# Designing a minibinder against Chitinophaga RlpA

The target is the probable endolytic peptidoglycan transglycosylase RlpA from Chitinophaga, possibly a single domain of it.

Target sequence: MLTGKAGREHTGDEVTVVVPEKKKETGARGVASYYADKFNGRLTANGEVFSNSKMTAAHNTLPLGTYVKVTNLRNGHSVIVRITDRLHRENTRIIDLTKAAARKLGFLTRGLTRVRVETI

Starting minibinder: GPYNNPGYEPLSPDDIRKYARIYKMYMAKLKAGVSEGDPDVREMREILEDLKKNNPEMFKIMMKKAMKEMQ

A model of the two together, with the target as the first chain:
Amino acid sequence: MLTGKAGREHTGDEVTVVVPEKKKETGARGVASYYADKFNGRLTANGEVFSNSKMTAAHNTLPLGTYVKVTNLRNGHSVIVRITDRLHRENTRIIDLTKAAARKLGFLTRGLTRVRVETI
Amino acid sequence: GPYNNPGYEPLSPDDIRKYARIYKMYMAKLKAGVSEGDPDVREMREILEDLKKNNPEMFKIMMKKAMKEMQ
Repeated sequence: MLTGKAGREHTGDEVTVVVPEKKKETGARGVASYYADKFNGRLTANGEVFSNSKMTAAHNTLPLGTYVKVTNLRNGHSVIVRITDRLHRENTRIIDLTKAAARKLGFLTRGLTRVRVETI
Repeated sequence: GPYNNPGYEPLSPDDIRKYARIYKMYMAKLKAGVSEGDPDVREMREILEDLKKNNPEMFKIMMKKAMKEMQ
């Protein structure tokens, strides 16, 4: 069984393991955090009023309005959130969630967890 | 939009507190004899290593805070 690292031409029946850009299967991984309550009432990048009670998130590259499934890699729990905001470019975290989303994911007290983010 | 992430405040107190909590939990697990292979310990280590690689100055500040609090 060949890995995806062979660099071989596409040859008929097998998806050569050079799978250039079909990333939706695994989703991107990174560290997740959540917003402080002081931001309640502020406007997000898409012009919505932010609330930690909603199921929304910040992400740097996905289009605003995109729905994503976020999976907590520590416990396997998942939520669906809508991207409404951006992170600062120097922030290396993959996503910042509302507290409601972090609570459902099971990391509110822990504060940070590793996640997988997949577009729906 | 809300700028609660560390990128807008490179040494955000909220970020430092969250990472310091992870560090303290990690050290407590190791002191209790939990293996580095434990999935929970591995996740904490990976979070800390990500910070160290991508924001070493915050990592240093976080470490000082965490070590002081553990004394």

All structures and binding effects described here are computed predictions, and none has been measured.

## The binder's N-terminal loop and two helices

The first design combines P2Y, N4Y and D40Y, for a large predicted loss. In the binder's second helix, Asp40 forms a salt bridge with the target's Arg110; tyrosine gives this up and rests against the target's Arg74. The two loop tyrosines find almost nothing to hold, and the binder moves. The lost charge pair may contribute, and the starting design remains the current lead.

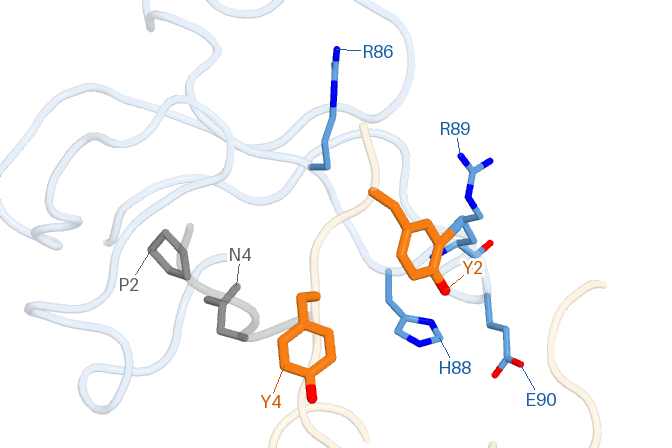
P2Y and N4Y near the target's Arg86, His88, Arg89 and Glu90, with the old binder overlaid on the new pose, old side chains gray, new ones orange and target residues blue. Dashes in these pictures mark polar contacts in a single prediction; a bond that most other predictions lack is treated as absent in the text.

With Y8Q and K18L, the design comes out behind in the prediction. Lys18, in the binder's first helix, hydrogen-bonds to the target's Ser33 and Tyr34 backbone while lying against Tyr34, Gly111 and Leu112. Leucine has no polar tip and keeps only the Gly111 and Leu112 contacts. Since the binder's Gln8 still meets the target's His88, the lysine is the likelier cause.

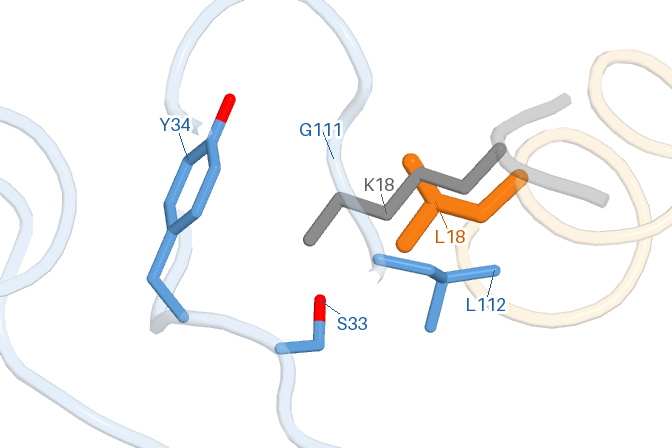
K18L beside the target's Ser33, Tyr34, Gly111 and Leu112.

N4G, I22F, G37D and N55E together leave the prediction about level. The binder's Phe22 extends from the target's Leu112 to Arg110, and its Glu55 hydrogen-bonds to the target's Thr92. Gly4 only grazes the surface, and Asp37 stays clear. As the binder resettles, its Lys18 and Glu46 lose close contact with the target's Leu112 and Arg114, respectively, perhaps offsetting the additions. The current lead is unchanged.

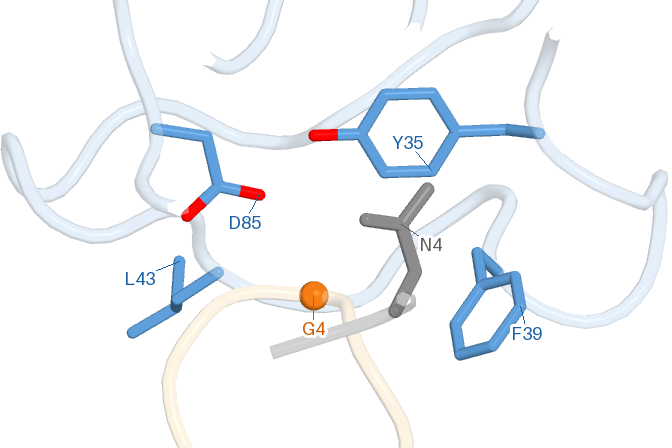
N4G near the target's Tyr35, Phe39, Leu43 and Asp85, with the old binder overlaid on the new pose.

A design carrying D14R, Y19R, M25L and E46Q gives a predicted loss. The binder's new Arg14 hydrogen-bonds to the target's Tyr34 backbone and Arg19 to its Thr92, but binder Lys18 lets go of Tyr34. Gln46 reduces a salt bridge with the target's Arg114 to a hydrogen bond, while position 25 still only brushes Arg110. Making the binder more positive may be a poor match for this arginine-rich surface.

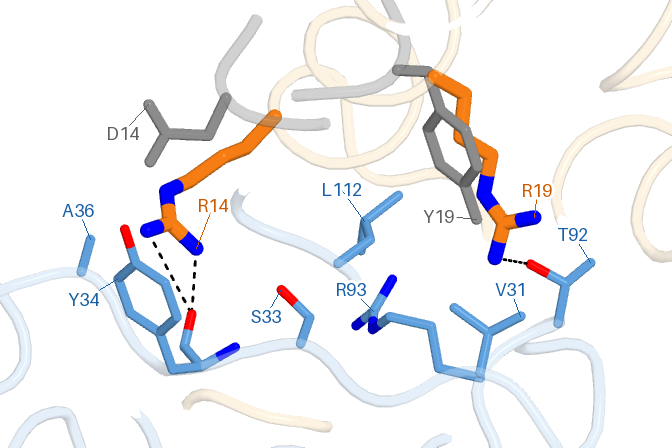
Y19R and D14R among the target's Ser33, Tyr34, Ala36, Thr92, Arg93 and Leu112.

Y3V, N4R and P6E bring no clear predicted change and are not kept. These positions in the binder's N-terminal loop make no lasting contact before or after mutation. The binder moves and its Met44 leaves the target's Arg110, apparently at little cost.

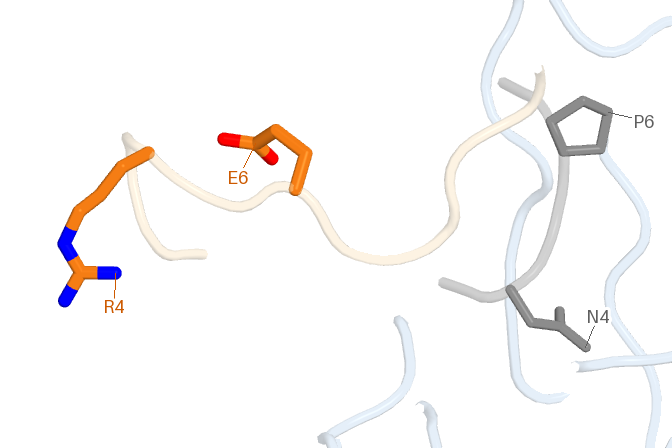
P6E and N4R, with the old binder overlaid on the new pose and no target residue close enough to draw.

## The target's Leu112 to Arg114 stretch

The combination of P6Y, D14Q, Y19W and E43W falls far behind in the prediction. Glu43, in the binder's second helix, pairs with the target's Arg110 and hydrogen-bonds to Thr113 and the Arg114 backbone. Tryptophan lies against the target's Arg74 and Arg110 but replaces none of those bonds, a plausible source of the loss. In the altered pose, binder Trp19 adds contact with the target's Val31, while Tyr6 and Gln14 engage nothing.

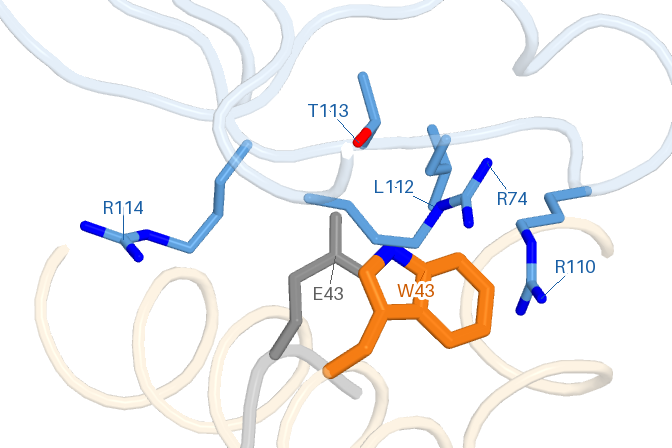
E43W beside the target's Arg74, Arg110, Leu112, Thr113 and Arg114.

Pairing G7P with I47Y produces a large predicted loss, and the binder can no longer be placed reliably. Beforehand, its Ile47 sits against the target's Leu112 and Thr113, and its Gly7 skims His88 and Asn91. Tyrosine might be too bulky, or proline might restrict the loop, but there are no trustworthy new contacts to check either idea.

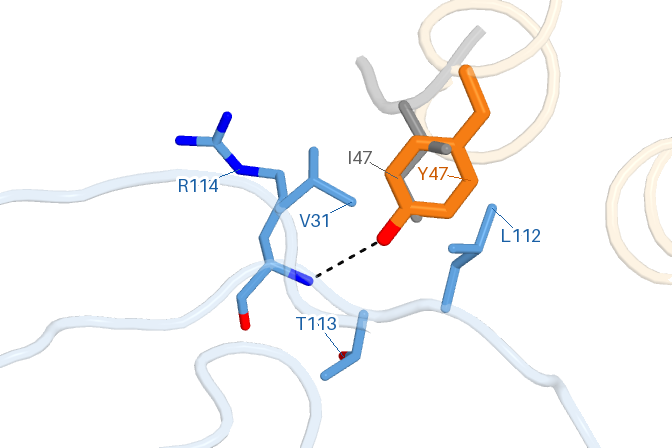
I47Y with the target's Val31, Leu112, Thr113 and Arg114.

## The rim around the target's Lys38, Val31 and Thr92

N4G, P10Y, S12D and D50E yield a predicted gain, and this design becomes the current lead. Binder positions 10 and 12 were out of contact; now Tyr10 meets the target's Glu90 and Asp12 forms a salt bridge with its Lys38. After a change in pose, binder Asp14 also pairs with Lys38, and Tyr19 hydrogen-bonds to the target's Arg93. Glu50 keeps the aspartate's contact with the target's Val31, and Gly4 is free. The added charge pairing may help, though no mutation is tested alone.

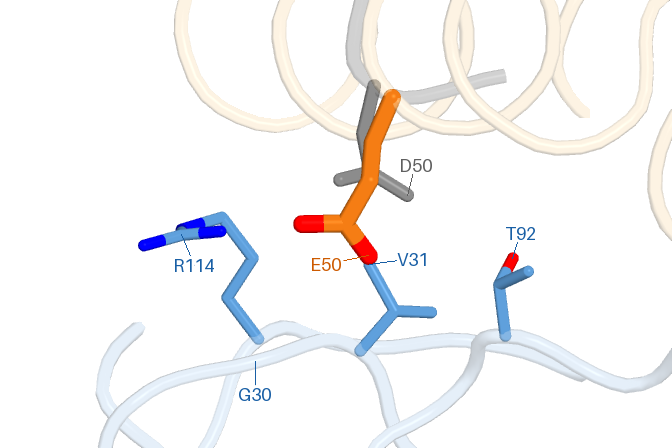
D50E near the target's Gly30, Val31, Thr92 and Arg114.

Adding G4M and N55Y puts the design far behind in the prediction. The binder's Asn55 only skims the target's Glu90, whereas tyrosine reaches Thr92 and hydrogen-bonds to the Asn91 backbone. Met4 stays unengaged. The binder shifts, however, and its Asp12 loses the salt bridge to the target's Lys38, so the local additions may come at the expense of the wider fit.

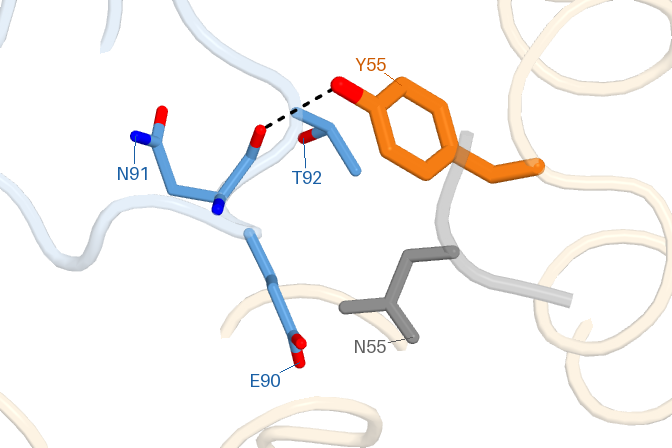
N55Y beside the target's Glu90, Asn91 and Thr92.

A large predicted loss follows from P6Y, I22Y and E50M. The binder's Met50 spreads beyond the target's Val31 to Arg29, Gly30 and Arg114, Tyr22 keeps the contact with Leu112, and Tyr6 is out of reach. In the new pose, binder Glu43 loses its hydrogen bonds to the target's Thr113 and Arg114. Broader contact apparently does not make up for these bonds and the removed negative charge.

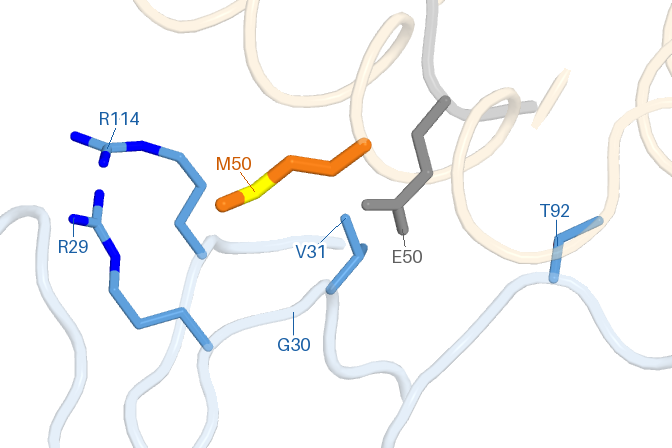
E50M among the target's Arg29, Gly30, Val31, Thr92 and Arg114.

The design with Y8T, I47T and E50N also comes out far behind in the prediction. The binder's Ile47 covers the target's Val31, Leu112 and Thr113, but the smaller, more polar threonine hardly reaches this patch. Asn50 leaves Val31 too, and binder Glu43 loses its salt bridge to the target's Arg110. Although Thr8 sits closer against the target's His88, weakened packing along the second helix probably dominates.

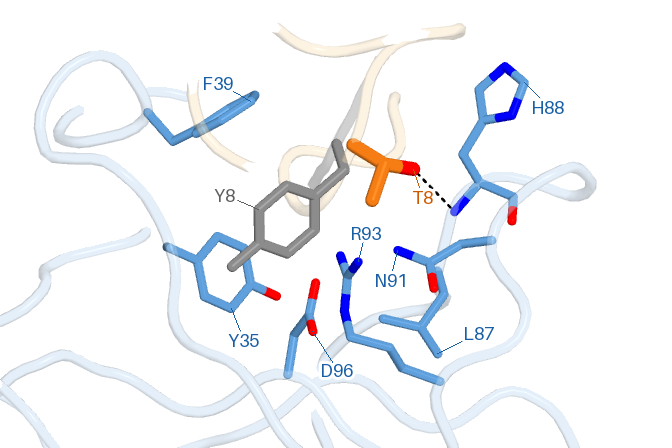
Y8T near the target's Tyr35, Phe39, Leu87, His88 and Arg93.

For N5H, R21V and M44K, the prediction is a large loss. The binder's Lys44 puts a positive charge near the target's Arg110, where methionine made only glancing contact, so repulsion is a reasonable suspect. Val21 drops the arginine's hydrogen bond to the target's Thr109 backbone, and position 5 remains unengaged. The binder also shifts, and its Tyr19 releases the target's Arg93.

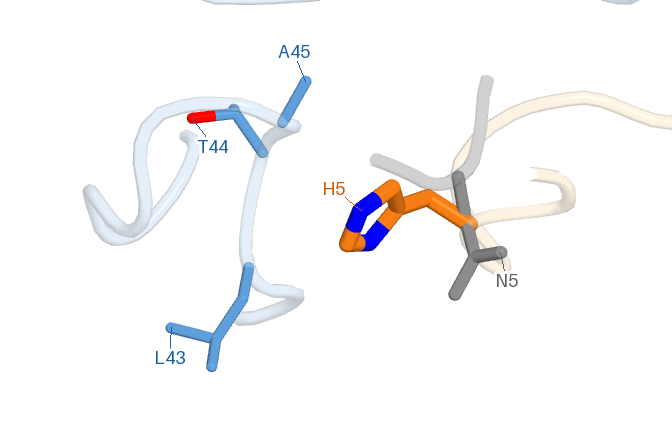
N5H near the target's Leu43, Thr44 and Ala45.

Y3F, M25L, E46S and E50Q leave the design far behind the current lead in the prediction. The binder's Ser46 cannot keep the glutamate's salt bridge to the target's Arg114, and Gln50 trades contact with Val31 for a hydrogen bond to the Thr92 backbone. Binder Ile47 also loses Val31, while positions 3 and 25 change little. Removing two acids from the second helix seems the likeliest cost.

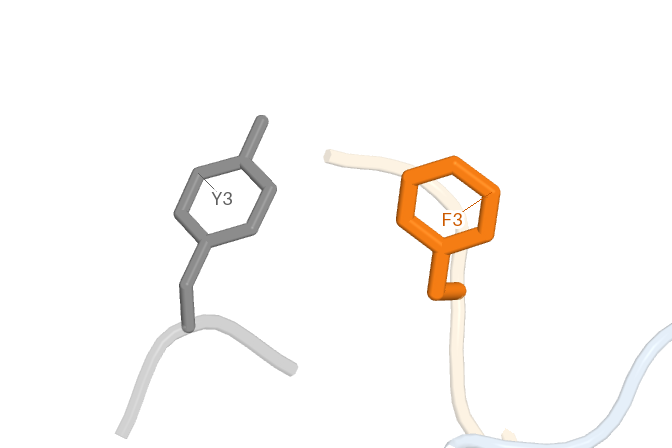
Y3F, with the old binder overlaid on the new pose and no target residue close enough to draw.

## The face spanning the target's Tyr34, Arg93 and Arg110

G4Y, D15Q and E43D result in a predicted loss. The binder's Asp43 retains the salt bridge to the target's Arg110 but not the hydrogen bonds to Thr113 and Arg114, suggesting that length matters as well as charge. Gln15 exchanges a salt bridge with the target's Arg93 for a hydrogen bond to Ser33, and Tyr4 makes only fleeting contact. With the pose altered, binder Asp14 also loses its pairing with the target's Lys38.

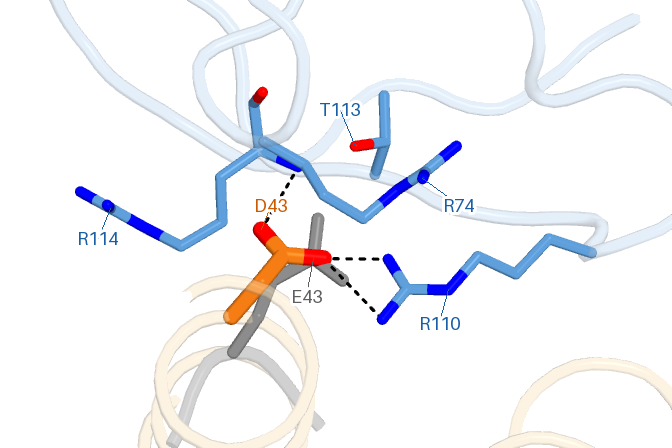
E43D beside the target's Arg74, Arg110, Thr113 and Arg114.

With I22F and N55Q, the design comes out ahead in the prediction and becomes the current lead. The binder's Phe22 covers the target's Arg110 as well as Leu112, and Gln55 moves from skimming Glu90 to bonding with the side chain and backbone of Thr92. The binder resettles, bringing its Met25 onto Arg110 but losing the Asp40 salt bridge there and the Glu43 bond to the target's Thr113. Similar contacts from I22F and N55E appeared in an earlier level design, so the benefit may depend on the surrounding sequence.

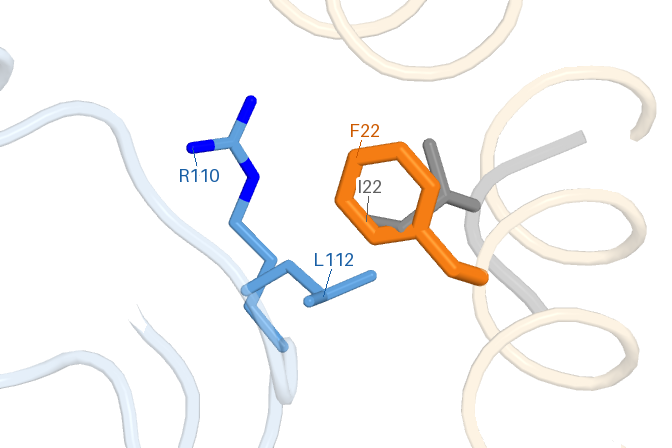
I22F against the target's Arg110 and Leu112.

D14Y and E43A cause a large predicted loss. The binder's Tyr14 stays against the target's Ala36 but cannot form the salt bridge to Lys38, and Ala43 loses both Arg110 and Arg114. Binder Asp40 regains the target's Arg110, although binder Lys29 now brings a like charge close to it. Both mutations remove a charge pair, and their effects cannot be separated.

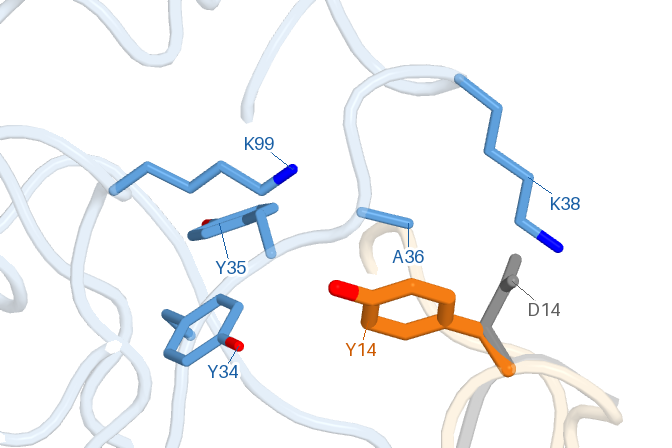
D14Y near the target's Tyr34, Tyr35, Ala36, Lys38 and Lys99.

Combining E9G, R17Q and R21D gives a predicted gain, making this the current lead. The new residues hardly meet the target: Gly9 grazes its His88, Gln17 stays clear as arginine did, and Asp21 gives up a faint contact with its Thr109. The binder's Tyr8, however, leaves the target's Leu87 and His88 to hydrogen-bond with the backbone of Tyr34 and Ala36. Glycine may let the loop turn, and removing two arginines may ease repulsion. Position 21 loses contact with both valine and aspartate, so that contact alone explains neither outcome.

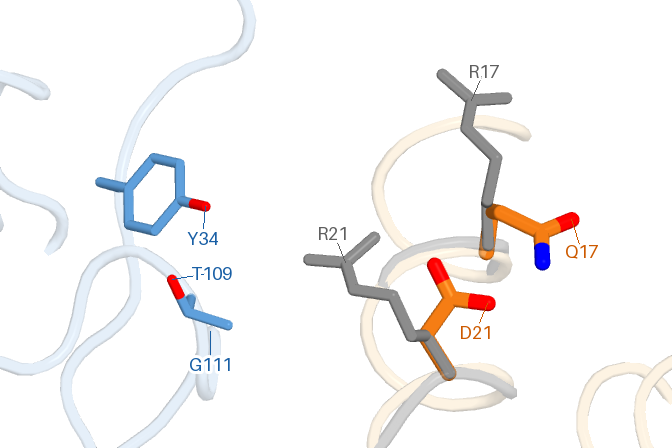
R21D and R17Q near the target's Tyr34, Thr109 and Gly111.

## What the target asks of a binder

The best design overall carries N4G, E9G, P10Y, S12D, R17Q, R21D, I22F, D50E and N55Q. It comes out far ahead of the start in the prediction, with a confidently modelled interface.

Final sequence: GPYGNPGYGYLDPDDIQKYADFYKMYMAKLKAGVSEGDPDVREMREILEELKKNQPEMFKIMMKKAMKEMQ

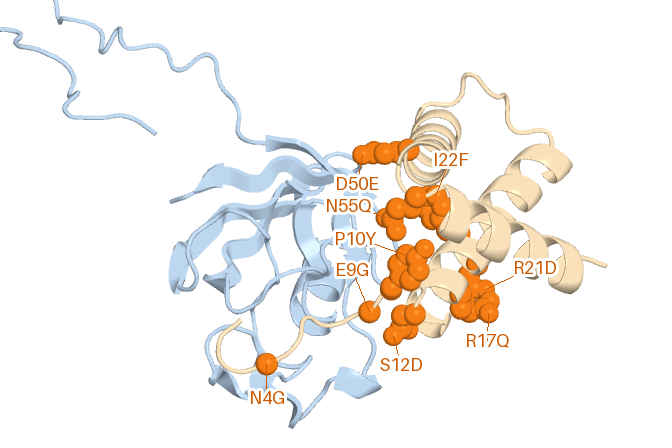
The whole final complex, with the target pale blue, the binder pale orange and side chains that differ from the start as orange spheres.

The predictions favor acids facing the target's basic residues, although every inference rests on grouped mutations. The binder's Asp12 and Asp14 pair with the target's Lys38, Asp15 with Arg93, and Asp40 with Arg74 and Arg110. Binder Glu43 has the reach to join the target's Arg110 and Arg114 backbone, and every design replacing it falls behind. The same holds for binder Glu46 and Glu50, though neither makes a firm contact in the final model.

Around the target's Val31, Arg110 and Leu112, the predictions favor hydrophobic cover from the binder's Tyr19, Phe22, Met25 and a medium-sized aliphatic Ile47. They also favor side chains able to hydrogen-bond: Lys18 to the target's Ser33 and Tyr34, Tyr8 to its Tyr34 and Ala36 backbone, and Gln55 to its Thr92.

The changes to avoid, on these predictions, are positive charge close to the target's Arg110, neutralizing the paired acids, shortening the binder's Glu43, and making its position 47 either small and polar or bulky. Adding large residues at binder positions 2 to 6 shows no sign of helping.